Interface mutations in a minibinder against a chemotaxis protein

A tyrosine on a loop near the N terminus of the target, a chemotaxis protein, marks one end of a site that also takes in helices and several strands. The binder is a helical protein of 79 residues. All structures and binding outcomes here are computed, and none has been measured.

Target sequence: MRFPDDPYLDYGLIDEGIKYLKFRVDEQDFGVELEKVIEITGNQEIIFIPELPTYSKGIINLRGKIIPIIDMRLRLKKDELMTTNCMYIVVTEIKDLVVGFVVDRVDDIVSLEKSKISPPPRVTIEYSDYFVSGVGELEGKIITLLDLEKLLTDKDEVLIDELINGFDCTIM

Starting binder: SEEQRRIMREIKRLTRQLKRDLRRLRREYPNIDSQEFDDFFELLQSYIDGGQLEQALIIIELMRFRFGRFTERVRRAAQ

Computed backbone of the complex, before any changes:
Amino acid sequence: MRFPDDPYLDYGLIDEGIKYLKFRVDEQDFGVELEKVIEITGNQEIIFIPELPTYSKGIINLRGKIIPIIDMRLRLKKDELMTTNCMYIVVTEIKDLVVGFVVDRVDDIVSLEKSKISPPPRVTIEYSDYFVSGVGELEGKIITLLDLEKLLTDKDEVLIDELINGFDCTIM
Amino acid sequence: SEEQRRIMREIKRLTRQLKRDLRRLRREYPNIDSQEFDDFFELLQSYIDGGQLEQALIIIELMRFRFGRFTERVRRAAQ
């Protein structure tokens, strides 16, 4: 058996772990699977849309694309006392929907071997624990891994899809 | 600062490598649709021009990851 002479091996084609985008919300480090991340952009003007859930800040127009925005702090915490100054938007694809998440800081892209990922803790009826897919450890630091699909309810998905279709007609 | 210069050197290195490998992929598969990477290079440049070098570094790393997945899909489809 010959080793492959693949010039593209350096691009993460070798299975050496699951890649995550590490970011920060408040004093806590989070990760999401890099395969769901489309783009990372800076602060944009967010247009408020009253029909969206309370944890949504509205929409942005990113180079002609209408993208609904969820405030990650508001989504993860029960006490929704402050709006985030939007410095970073992590644009993701979740079940064919494109959604942006506002986070405090985007830190790095990391690889986590399965041996470094613990199962999520037993749920204690706290909203933040519901969204957790696992807990990773890298260089002595704890990274809470989020399940992006759980951040949107079925009602959110329907509402966002209807809103995007309506805005395409209105804005165009 | 010295950290910003180090980050810029790394961005340039990774970008040059990606551009070289994208050209190789385009020669190997001339009919693929790879426009997304040209769009990514424009986005990357806008962050560099805006002085957001730490974010630009993350963007080039994301671009490289997506290139790897793209290459995998292109090769699988060619089978």

Binder helices 1 and 3 surround target Tyr8 and Tyr11. Helix 3 also lies across target Leu34, Val37, Ile40 and Ile109, while helix 2 meets the stretch from Glu39 to Gly42. Each candidate mutates the running best, initially the starting binder.

Candidate 1 combines R24K, Q55P and R64M. Binder Arg24 in helix 1 rests on target Pro7 and Tyr8, while Gln55 and Arg64 in helix 3 touch target Tyr88 and Tyr11, respectively. The mutations are expected to leave binding about unchanged and are not kept. Pro55 and Met64 retain the old partners, but Lys24 has no lasting contact. Other contacts with target Tyr8 lapse, perhaps offset by a new salt bridge from binder Asp39 to target Arg63.

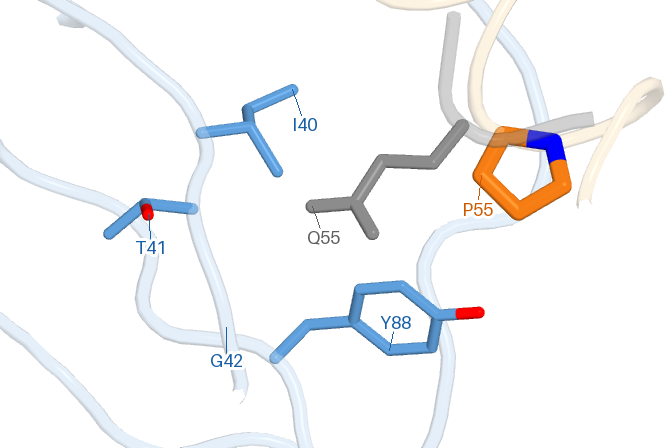
Q55P is shown near target Thr41, Gly42 and Tyr88, with the old side chain gray, the new one orange and target residues blue. Each close-up shows one of several predicted models, with close polar atoms joined by dashes; only those that persist from model to model count as bonds in the text.

Candidate 2 carries L62W in helix 3, where the leucine sits against target Leu34, Val37, Glu39 and Ile40. The mutation seems to diminish predicted affinity greatly and is dropped. The variant cannot be placed reliably on the target. A plausible reason is that the indole is too large for this mostly nonpolar patch.

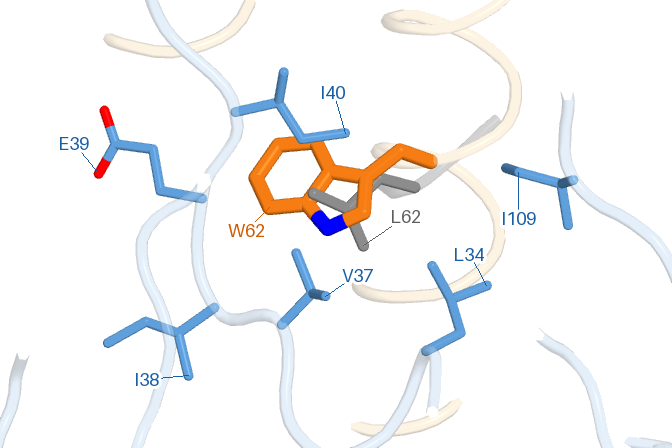
L62W is shown with target Leu34, Val37, Glu39 and Ile40.

Candidate 3 pairs R66W and R75N in helix 3. Binder Arg66 hydrogen-bonds to the backbone of target Val37, and Arg75 forms a salt bridge with target Asp6 and touches Tyr8. According to the model, the pair likely diminishes binding sharply, and it is discarded. No dependable bound structure emerges. Losing the arginines' polar interactions could explain this, although the two effects cannot be separated.

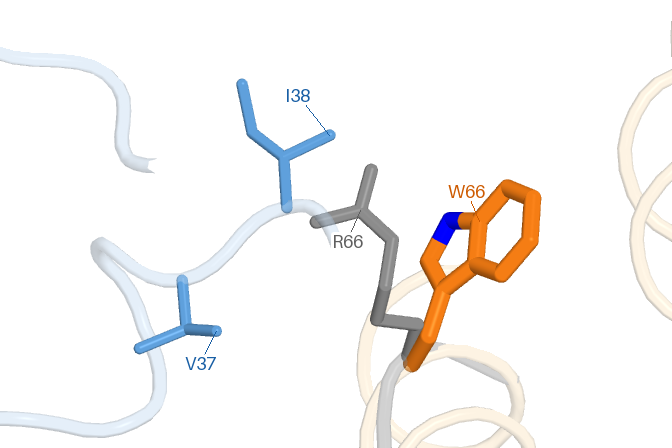
R66W is laid onto the earlier design's pose beside target Val37 and Ile38.

Candidate 4 introduces F40S, I58W and R64N. Binder Phe40 in helix 2 grazes target Ile38, Ile58 in helix 3 lies on target Val106, Asp107 and Ile109, and Arg64 touches target Tyr11. Placed in the running best, the set appears unfavorable to predicted binding and is not retained. Its position on the target is uncertain. Crowding by the tryptophan is one possible cause, but either of the other mutations may contribute.

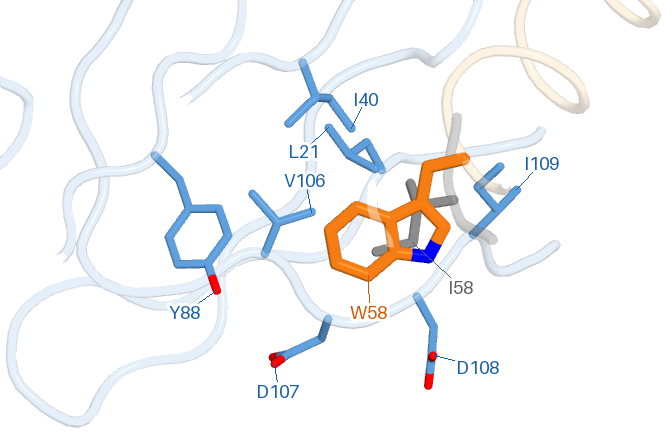
I58W is shown with target Val106, Asp107, Asp108 and Ile109.

Candidate 5 makes L62K, again replacing the leucine beside target Leu34, Val37, Glu39 and Ile40. Modelled binding deteriorates, so the leucine stays. The bound arrangement is unresolved, but burying a charge among nonpolar side chains would probably cost more than nearby target Glu39 could repay.

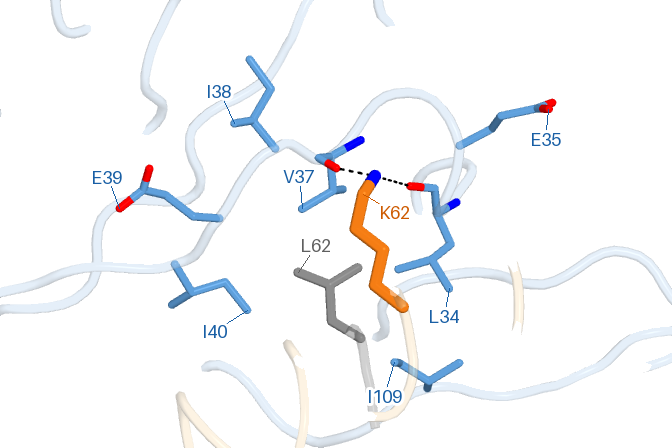
L62K is shown among target Leu34, Val37, Glu39 and Ile40.

Candidate 6 carries G68S at a helix 3 glycine that only brushes target Tyr11. The variant is predicted to bind worse and is dropped. It has no reliable placement, and the glycine's marginal contact does not explain the loss.

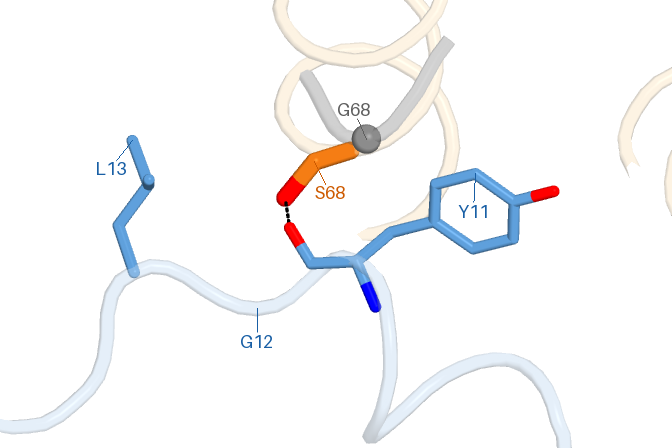
G68S is shown beside target Tyr11, Gly12 and Leu13.

Candidate 7 makes Y47G in helix 2, where the tyrosine hydrogen-bonds to target Thr41 and the backbone of Gly42. The expectation is that binding stays about the same, and the starting binder remains the running best. Gly47 makes no persistent contact, while binder Asp39 gains a salt bridge to target Arg63. The tyrosine's hydrogen bonds may be worth little, or the bridge may compensate for them.

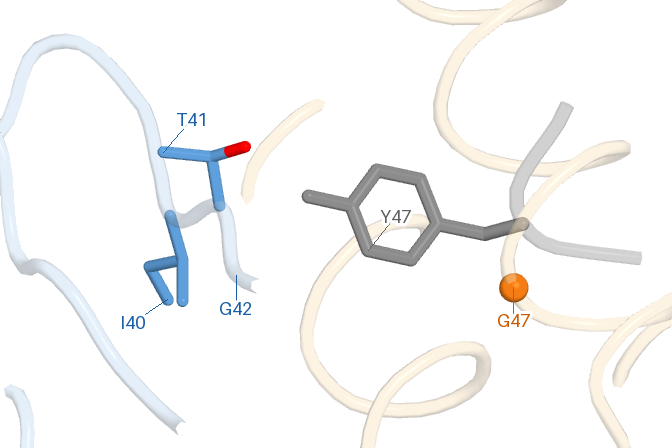
Y47G is shown with target Ile40, Thr41 and Gly42.

Candidate 8 pairs L25W and F40R. Binder Leu25 in helix 1 meets target Tyr8 through packing and a backbone hydrogen bond, and Phe40 lightly touches target Ile38. The pair seems to enhance predicted affinity and becomes the running best. Trp25 keeps the leucine's contacts. Arg40 lies against target Ile38 and forms a salt bridge with Glu39, although it approaches the like charge of target Arg63, which now pairs with binder Asp39. Better charge pairing along helix 2 is a plausible explanation, but neither mutation is tested alone.

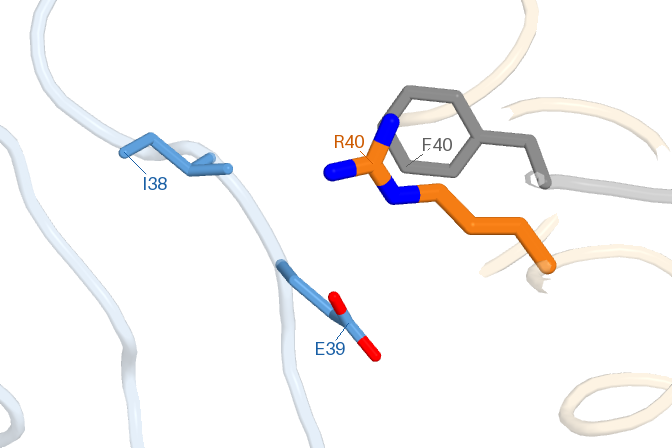
F40R is shown next to target Ile38 and Glu39.

Candidate 9 carries L43N in helix 2, where the leucine now rests on target Glu39 and Thr41. The model indicates that the mutation likely enhances binding by a large margin, and it is carried forward. Asn43 hydrogen-bonds to the backbone of target Ile40 and to Thr41. A short amide can satisfy polar groups along a strand that leucine can only cover, which probably accounts for the gain.

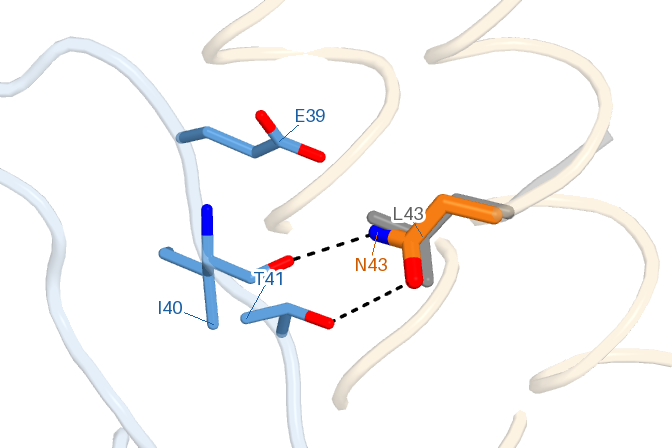
L43N is shown with target Glu39, Ile40 and Thr41.

Candidate 10 combines Y47F, R69L and T71V. Binder Tyr47 touches target Thr41 and hydrogen-bonds to the backbone there and at Gly42. In helix 3, Arg69 forms a salt bridge with target Glu35, and Thr71 contacts target Tyr8. In the running best, the set appears favorable to computed binding, and all three are kept. Phe47 lies against target Thr41, Gly42 and Tyr88, Leu69 touches Glu35 without the bridge, and Val71 stays on Tyr8. Nonpolar packing may serve better than polar groups that must shed water, though the individual contributions are unknown.

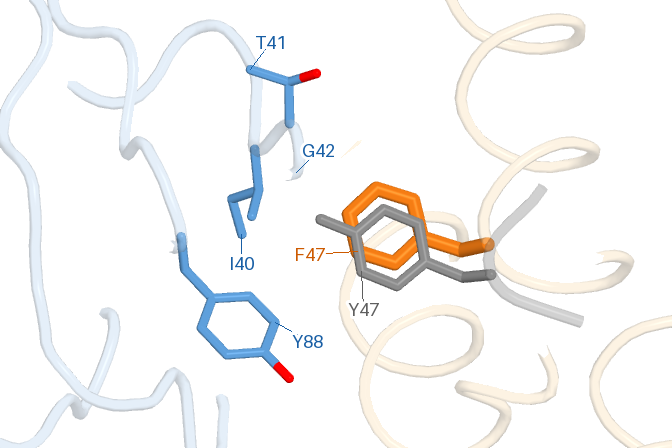
Y47F is shown near target Thr41, Gly42 and Tyr88.

Candidate 11 makes K12R and D21Q in helix 1. Binder Lys12 has no regular partner, whereas Asp21 touches target Tyr8 and Tyr11 and hydrogen-bonds to the latter. Predicted binding remains comparable, and the running best stands. Arg12 also lacks a partner, and Gln21 bonds instead to the backbone of target Pro7. Packing around target Tyr11 thins while binder Arg64 gains a salt bridge to target Asp10, so the changes may cancel.

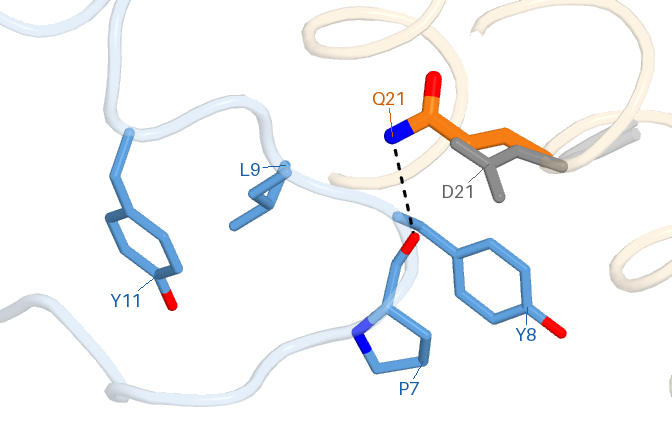
D21Q is shown with target Pro7, Tyr8 and Tyr11.

Candidate 12 places G68W at the glycine bordering target Tyr11. The variant shows no clear gain or loss in predicted binding and is not adopted. Trp68 contacts target Tyr8, Tyr11 and Gly12, while a hydrogen bond from binder Glu28 to target Tyr8 disappears. Because tryptophan fits, simple crowding is a poor explanation for the serine result, although that was obtained in the starting binder.

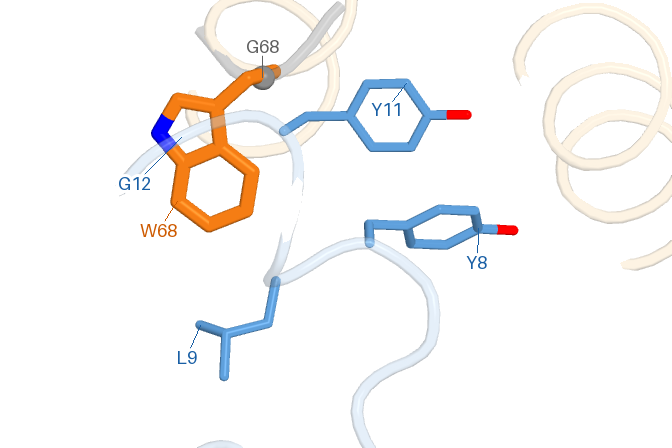
G68W is shown beside target Tyr8, Tyr11 and Gly12.

Candidate 13 combines R24K, F47Y and L62Y. Binder Arg24 touches target Pro7 and Tyr8, Phe47 covers target Thr41, Gly42 and Tyr88, and Leu62 occupies the patch around target Val37. The set is expected to weaken binding severely and is rejected. No trustworthy bound structure results. Lys24 and Tyr47 are tolerated in earlier designs, so suspicion falls on the bulky ring at position 62, though this candidate does not isolate it.

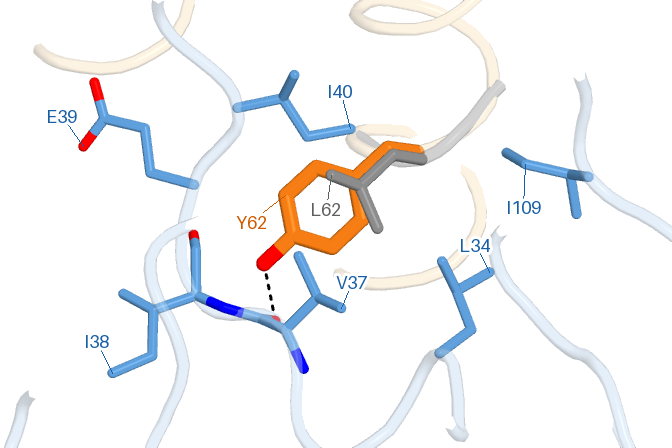
L62Y is shown with target Leu34, Val37, Glu39 and Ile40.

Candidate 14 pairs W25L and I58V. Binder Trp25 packs against target Tyr8 and shares a backbone hydrogen bond with it, and Ile58 spans target Val106 through Ile109. The pair seems to leave predicted affinity intact and is not carried forward. Leu25 keeps both interactions, and the smaller Val58 still reaches target Val106 and Ile109. This suggests, without proving it, that the gain in candidate 8 owes more to F40R than to L25W.

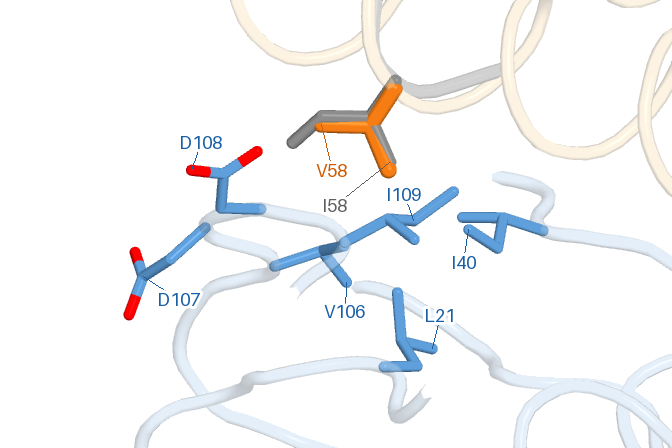
I58V is shown near target Val106, Asp107, Asp108 and Ile109.

Candidate 15 carries E28M in helix 1, where the glutamate hydrogen-bonds to target Tyr8. By the model's account, the mutation likely has little effect on binding, and the running best is unchanged. Met28 reaches target Arg2, and binder Leu69 and Val71 pick up target Leu13 and Phe3, respectively. These additions may be balanced by lost contacts around target Pro7 and Tyr8.

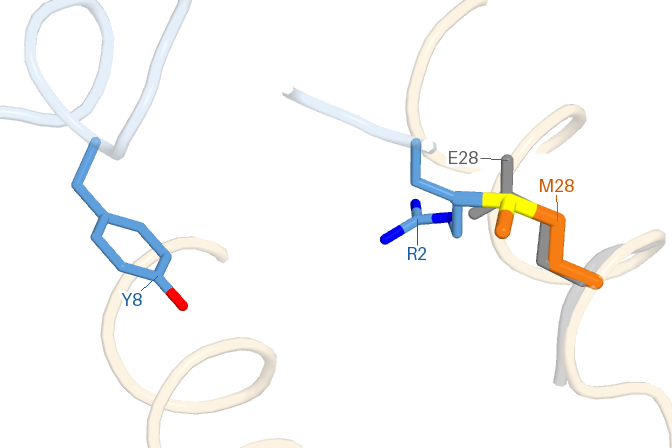
E28M is shown with target Arg2 and Tyr8.

The overall best is candidate 10, which carries L25W, F40R, L43N, Y47F, R69L and T71V. It is predicted to bind far better than the starting binder, and its interface is modelled with confidence.

Final binder: SEEQRRIMREIKRLTRQLKRDLRRWRREYPNIDSQEFDDRFENLQSFIDGGQLEQALIIIELMRFRFGLFVERVRRAAQ

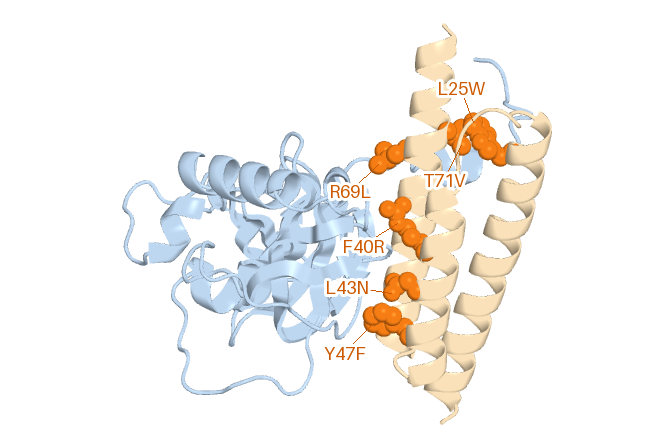
The final complex is shown with the target pale blue, the binder pale orange and side chains that differ from the start as orange spheres.

The predictions favor a binder that sets moderately sized aliphatic side chains from helix 3 against the target's nonpolar surface. Position 62 is best served by leucine, against target Leu34, Val37 and Ile40, and position 58 accepts isoleucine or valine over target Val106 and Ile109. Along helix 2 they favor polar partners for the target strand. Asparagine at 43, bonding to target Ile40 and Thr41, gives the clearest single gain. Arginine at 40 opposite target Glu39 is supported only in combination, as are phenylalanine at 47, leucine at 69 and valine at 71.

Around target Tyr8 and Tyr11 the predictions allow more variety, including leucine or tryptophan at binder position 25, and added contacts there bring no evident benefit. They disfavor large aromatic or positively charged residues at 62 and serine at 68. With less certainty about which mutation is responsible, they also argue against tryptophan at 58 and against replacing binder Arg66 and Arg75 together.